# Side-chain requirements of a minibinder directed at Dps

The target was Dps, the DNA starvation/stationary phase protection protein, which shields bacterial DNA during stress. Its site comprised two helical stretches and the neighbouring loops. All structures and binding effects described here were computed rather than measured.

Target sequence: MDPVYRTREKEPPVATKTEPGKVPGKIPTRNDTPSNGKAVSIGVLQACLVDMADLTNSTKQAHWNVKGSHFYGLHKMFESFYAILNEQTDEIAERAVQLGGIPDGTTETIGATKRIERYDNKLLDGLEHCAALADRYAQMAKELREGIDATDEAGDADTSDLLTQVSREVDKMLWMIEAHLQGKD

Starting minibinder, 69 residues: DAEERRDARRFMRAVRSTLANLLRNGMSAEDLEAFIAVFQRLFNGRYPPLAERYARDFEQLFEDVRASQ

The predicted pose of the binder on its target:
Amino acid sequence: MDPVYRTREKEPPVATKTEPGKVPGKIPTRNDTPSNGKAVSIGVLQACLVDMADLTNSTKQAHWNVKGSHFYGLHKMFESFYAILNEQTDEIAERAVQLGGIPDGTTETIGATKRIERYDNKLLDGLEHCAALADRYAQMAKELREGIDATDEAGDADTSDLLTQVSREVDKMLWMIEAHLQGKD
Amino acid sequence: DAEERRDARRFMRAVRSTLANLLRNGMSAEDLEAFIAVFQRLFNGRYPPLAERYARDFEQLFEDVRASQ
């Protein structure tokens, strides 16, 4: 009996239960997160993805245009922050992919679906940039905590843990931005 | 209060926007309904005084998903 030689031909191809799952926004995978949990997490990750991408770009906008006596410190701090946000955005997108999602980070979708308010492209003063970014980082932090709760409710502890890690990074950056507003001039 | 109502509206906008994106990208009706159900439970837990007022809004989301079939 040669188990290796001729066992790969089990049956002719007939309709299988995996074909209906192709491309309808959730790709079949061996990841054993419960199916309802996958759907909720993919949706949360998509919502976070577009807002993280927008926050990254707003932080870059501030990095390019900041003026004033705090210029050098803010220019370098904002550069550091959008690099961190970019890495976190990638992790959010890739988690959606791991769950069988197809994240949509196109410019058109970001612009159409982001919840964070458009950045004021006329800002120059460093402390005005800090105030505008603090508002947006705080909004993002609130959204991340909503996502933590939703993915935990859905039974996806791993996505909830990822969003918690992102949330701590956003809170840390918010603290550093707000410190510029909370002291003496 | 006014801040809670504002926060609830922002929450609902997020739900609607995300749902529309998932639908556009081919998420099944079953998965979209699971998404709505979890967010309704979360909404009701976070904004208990508003739960009854927004029950119709969530029912409309379920109806919209079913109508999109």

The binder faced this site with two helices and their connecting loop. Each candidate was made from, and compared with, the best design so far, termed the reference. Residues belong to the binder unless assigned to the target.

## 1. F39→L

F39→L was predicted to be tolerated, with no clear gain, and was not retained. In helix 2, F39 had rested against target V44 and A150, whereas leucine only grazed the latter. R46 also lost its salt bridge to target E146. The aromatic ring thus appeared dispensable.

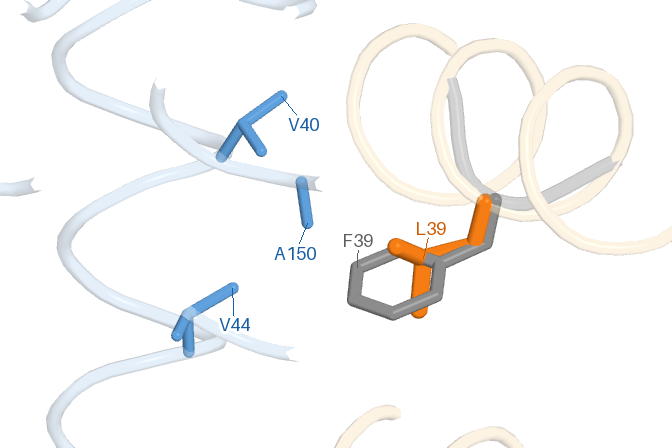
F39→L beside target V40, V44 and A150, with the old side chain gray, the new one orange and target residues blue. Dashes in these pictures mark polar contacts in a single prediction; only those that persist from model to model count as bonds in the text.

## 2. D31→L

Predicted binding was weaker with D31→L, and the reference stood. D31, in helix 2, had formed a salt bridge with target K26 and lain against target A39. The variant could not be placed reliably, so the lost charge pairing was only a plausible cause.

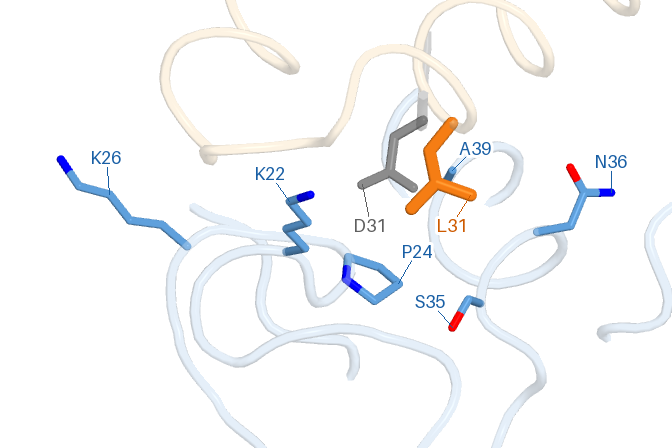
D31→L with target K26, S35, N36 and A39.

## 3. A14→G

With A14→G the modelled interface improved greatly, and this candidate became the reference. The alanine methyl group in helix 1 had pressed against target R115, which glycine scarcely reached. Reduced contact did not itself explain the gain, although removing the methyl may have let the helix settle more comfortably.

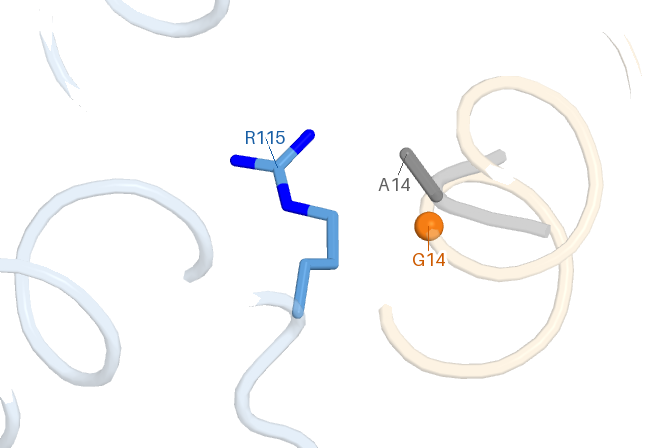
A14→G next to target R115.

## 4. L22→A

The L22→A candidate was predicted to bind far worse and was set aside. L22, in helix 1, had covered target G43, but alanine made no lasting contact. N21 and M27 gained packing elsewhere, while A34 lost it. A helical glycine leaves a shallow hollow on a surface, and alanine was probably too short to fill it.

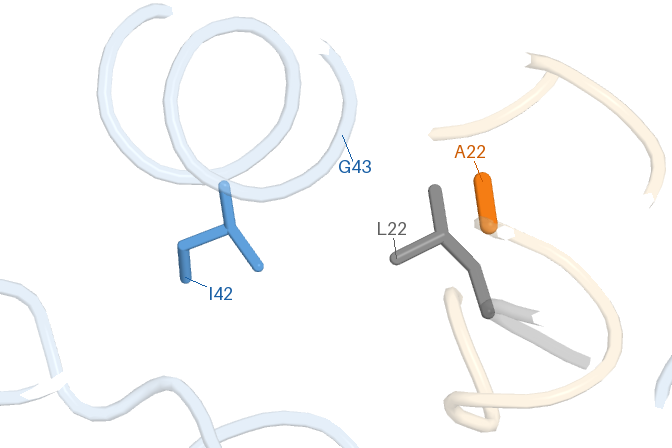
L22→A opposite target I42 and G43.

## 5. L22→T

L22→T made binding much less likely, by the model, so leucine stayed. Threonine only brushed target G43, and R10 no longer lay against target Q139, although N21 and M27 again gained contacts. Shorter, polar and branched near the backbone, threonine apparently could not supply the hydrophobic reach of leucine.

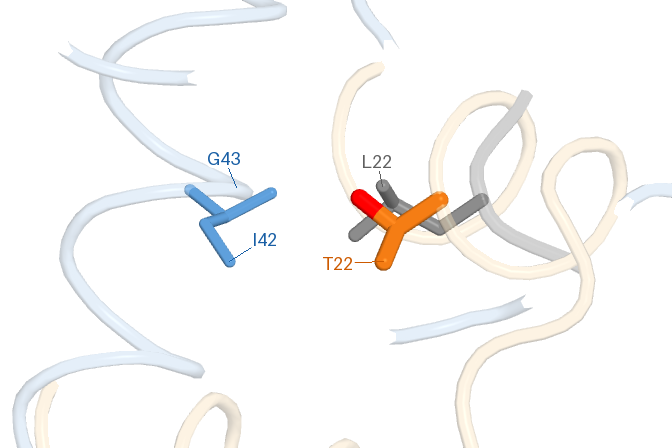
L22→T with target I42 and G43.

## 6. F35→Y and L42→E

Together, F35→Y and L42→E were predicted to be severely damaging, and neither was kept. In helix 2, F35 had covered target G43, and L42 had met target D149 and A150. No dependable arrangement emerged for the variant. Burial of the tyrosine hydroxyl or repulsion between glutamate and target D149 could have been responsible, but neither substitution was tested alone.

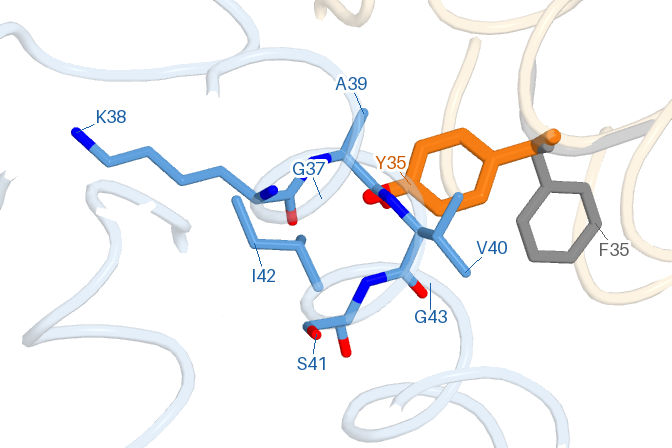
F35→Y, with the variant laid onto the earlier design's pose, near target A39, V40 and G43.

## 7. G26→H and D31→Q

The modelled interface deteriorated sharply with G26→H and D31→Q, leaving the reference unchanged. Loop residue G26 had shared a backbone hydrogen bond with target G25, which histidine did not preserve. Glutamine remained against target A39 but lacked the charge for a salt bridge to target K26. Either loss may have mattered, and the second was consistent with candidate 2.

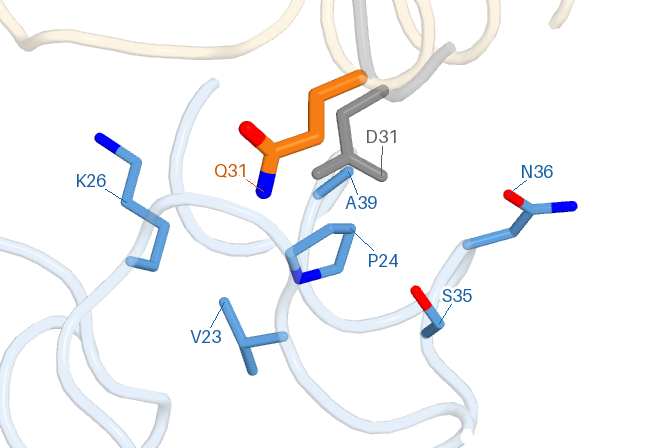
D31→Q among target K26, S35, N36 and A39.

## 8. N25→Q and E30→D

N25→Q with E30→D was predicted to be advantageous, and both were carried forward. At the end of helix 1, N25 had only skimmed the target loops, whereas Q25 made a backbone hydrogen bond with target G25. Position 30 stayed marginal to the interface, but neighbouring D31 gained hydrogen bonds to target S35 and N36. The pair may have seated the turn between the helices better.

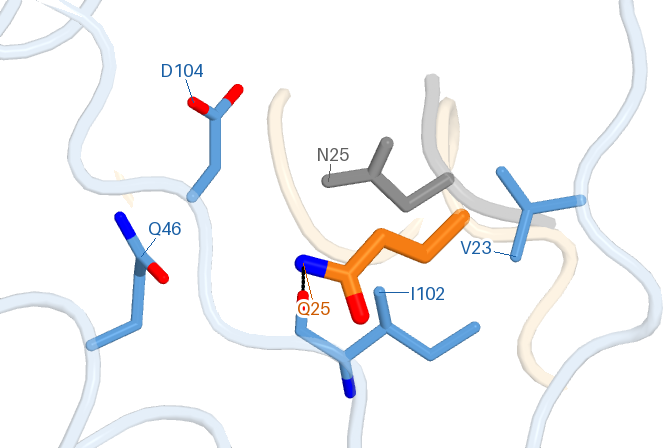
N25→Q near target V23, Q46, I102 and D104.

## 9. D7→Y

By the model, D7→Y left the design less likely to bind, and it was dropped. Early in helix 1, a salt bridge to target K142 gave way to tyrosine packing against the same lysine. R13 gained contact with target R115, but complementary charge seemed worth more than the added packing.

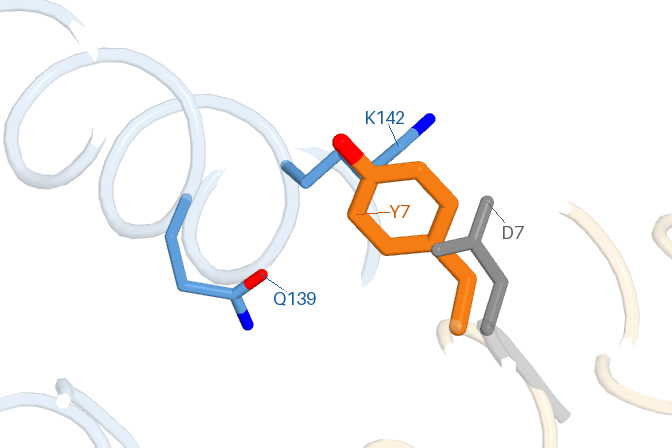
D7→Y beside target Q139 and K142.

## 10. F11→Y and L22→G

Predicted binding was much weaker for F11→Y with L22→G, and the pair was discarded. Tyrosine lay against target E146 as phenylalanine had, while glycine lost hold of target G43. Nearby M27 also lost packing, although R10 gained salt bridges to target E143 and E146. Candidates 4 and 5 made removal of L22 the likelier cause, leaving the effect of tyrosine unresolved.

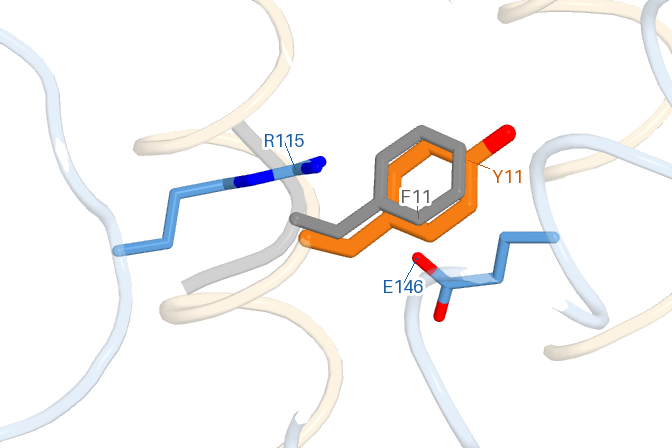
F11→Y with target R115 and E146.

## 11. R10→L and M27→N

Combining R10→L with M27→N gave a design predicted to bind far worse, which was not kept. R10, in helix 1, had contacted target R115 and hydrogen-bonded to target Q139, and leucine hardly reached either. In the loop, asparagine gave up the packing of methionine against target K26 and I42. Both replacements may have been too short, though their effects could not be separated.

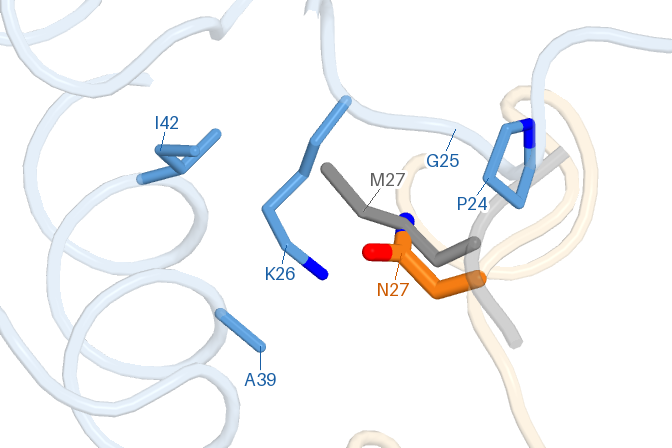
M27→N near target G25, K26, A39 and I42.

## 12. T18→G

T18→G strengthened predicted binding and supplied the next reference. Threonine in helix 1 had sat against target G43, which glycine touched only lightly. One turn along, N21 gained hydrogen bonds to target Q46 and the backbone of target I102, while R13 met target R115. As at position 14, removing a side chain probably helped its neighbours engage.

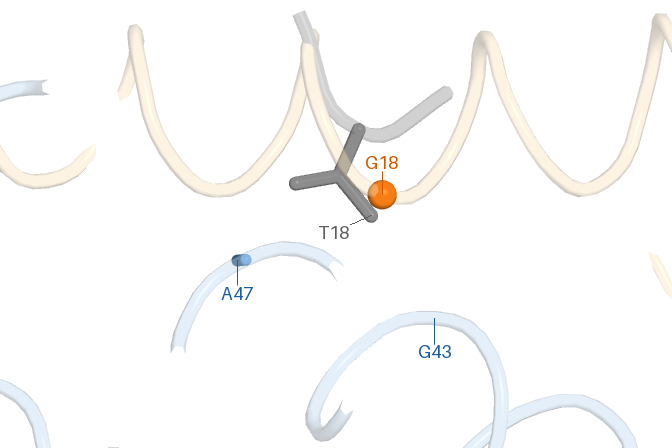
T18→G opposite target G43 and A47.

## 13. F11→N and G14→Y

F11→N and G14→Y were jointly predicted to be highly damaging, so the reference remained. Asparagine exchanged aromatic packing against target E146 for a hydrogen bond, and tyrosine reached target A47 and R115. However, N21 lost its recently acquired hydrogen bonds. Bulk at position 14 may have propped helix 1 away, although loss of the F11 ring could also have contributed.

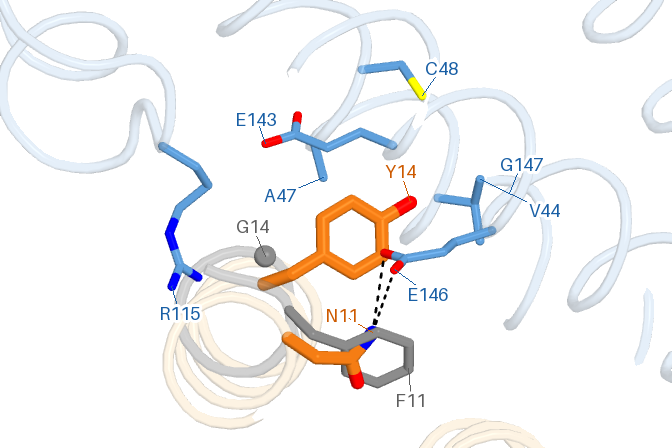
G14→Y and F11→N with target A47, R115 and E146.

## 14. G14→D and R46→W

With G14→D and R46→W, the modelled interface deteriorated greatly, and neither was adopted. Aspartate formed a salt bridge with target R115 but lay near the like charge of target E146, and R10 lost its hydrogen bonds. In helix 2, tryptophan preserved contact with target E146 while forfeiting the salt bridge to target D149. Both substitutions plausibly suited this acidic patch poorly.

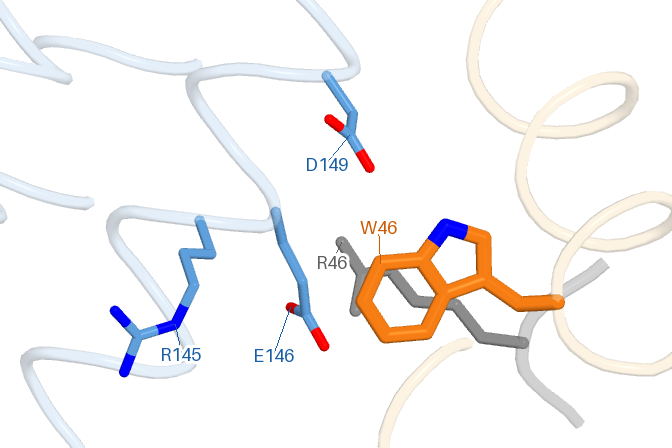
R46→W beside target R145, E146 and D149.

## 15. M27→Q and F39→M

The candidate bearing M27→Q and F39→M was predicted to bind better and became the reference. Glutamine gave up packing against target G25 and I42 but stayed on target K26 and added a hydrogen bond to it, which the shorter asparagine of candidate 11 had not made. M39 only grazed target V44 and A150, where phenylalanine had rested. The new bond offered a possible explanation, but neither substitution was isolated.

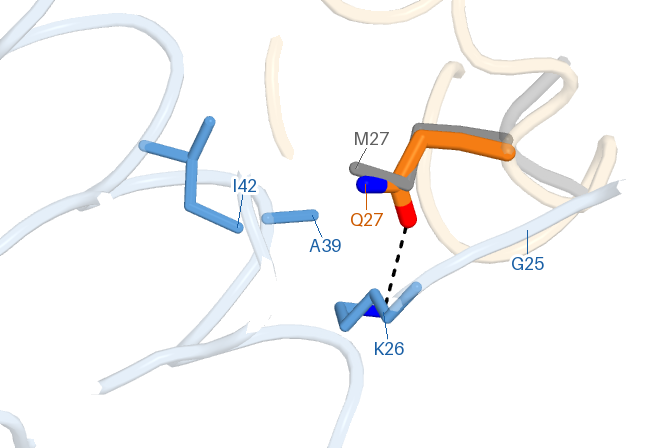
M27→Q among target G25, K26, A39 and I42.

## 16. N21→F and Q25→L

N21→F with Q25→L weakened predicted binding, and both amides were retained. Phenylalanine still lay against target Q46 but lost the hydrogen bonds to it and to target I102. Leucine met target V23 and I102 and kept the main-chain bond to target G25, but lacked the further bonds of glutamine to the backbone of target G25 and G100. These loops appeared to prefer polar partners.

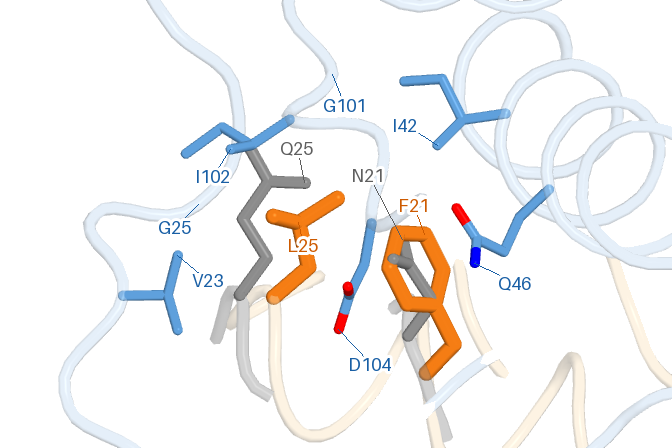
Q25→L and N21→F with target V23, G25, Q46 and I102.

## 17. A20→R and L23→R

Predicted binding was essentially unchanged by A20→R and L23→R, which were not carried forward. Neither helix 1 position had made persistent contact with the target. R20 now reached target T113 and R23 remained unengaged, while G26 lost its backbone bond to target G25. The gain and loss may have offset each other.

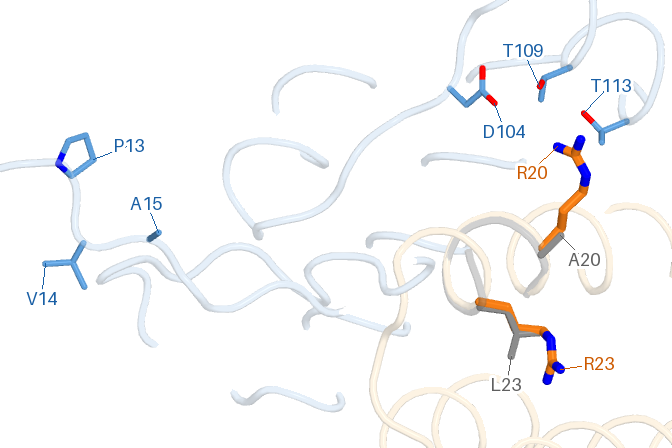
A20→R and L23→R with target D104, T109 and T113.

## The resulting design and the preferences of the site

Candidate 15 was the best overall, with a confidently modelled interface and much stronger predicted binding than the start. It carried A14→G, T18→G, N25→Q, M27→Q, E30→D and F39→M.

Final sequence: DAEERRDARRFMRGVRSGLANLLRQGQSADDLEAFIAVMQRLFNGRYPPLAERYARDFEQLFEDVRASQ

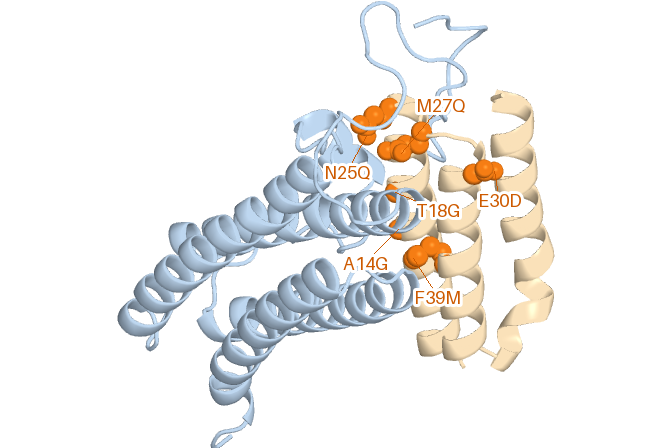
The final complex, with the target pale blue, the binder pale orange and side chains that differ from the start as orange spheres.

The predictions favored glycine at positions 14 and 18, where helix 1 passed close to the target, beside a leucine at position 22 long enough to cover target A39, I42 and G43. F11, F35, V38 and L42 supplied further nonpolar packing, although none was varied alone, and position 39 did not need an aromatic ring.

Around this centre, the model preferred complementary polar groups: D7 and D31 opposite target K142 and K26, the amides of N21, Q25 and Q27 along the target loops, and R10 at target Q139. R41 and R46 paired with target E153 and D149. Of these polar positions, only the two aspartates were tested singly.

The predictions argued against shortening L22 or replacing either aspartate with a hydrophobic residue. Less directly, paired substitutions disfavored bulk or negative charge at position 14, an acid at position 42, and loss of hydrogen bonding around the connecting loop.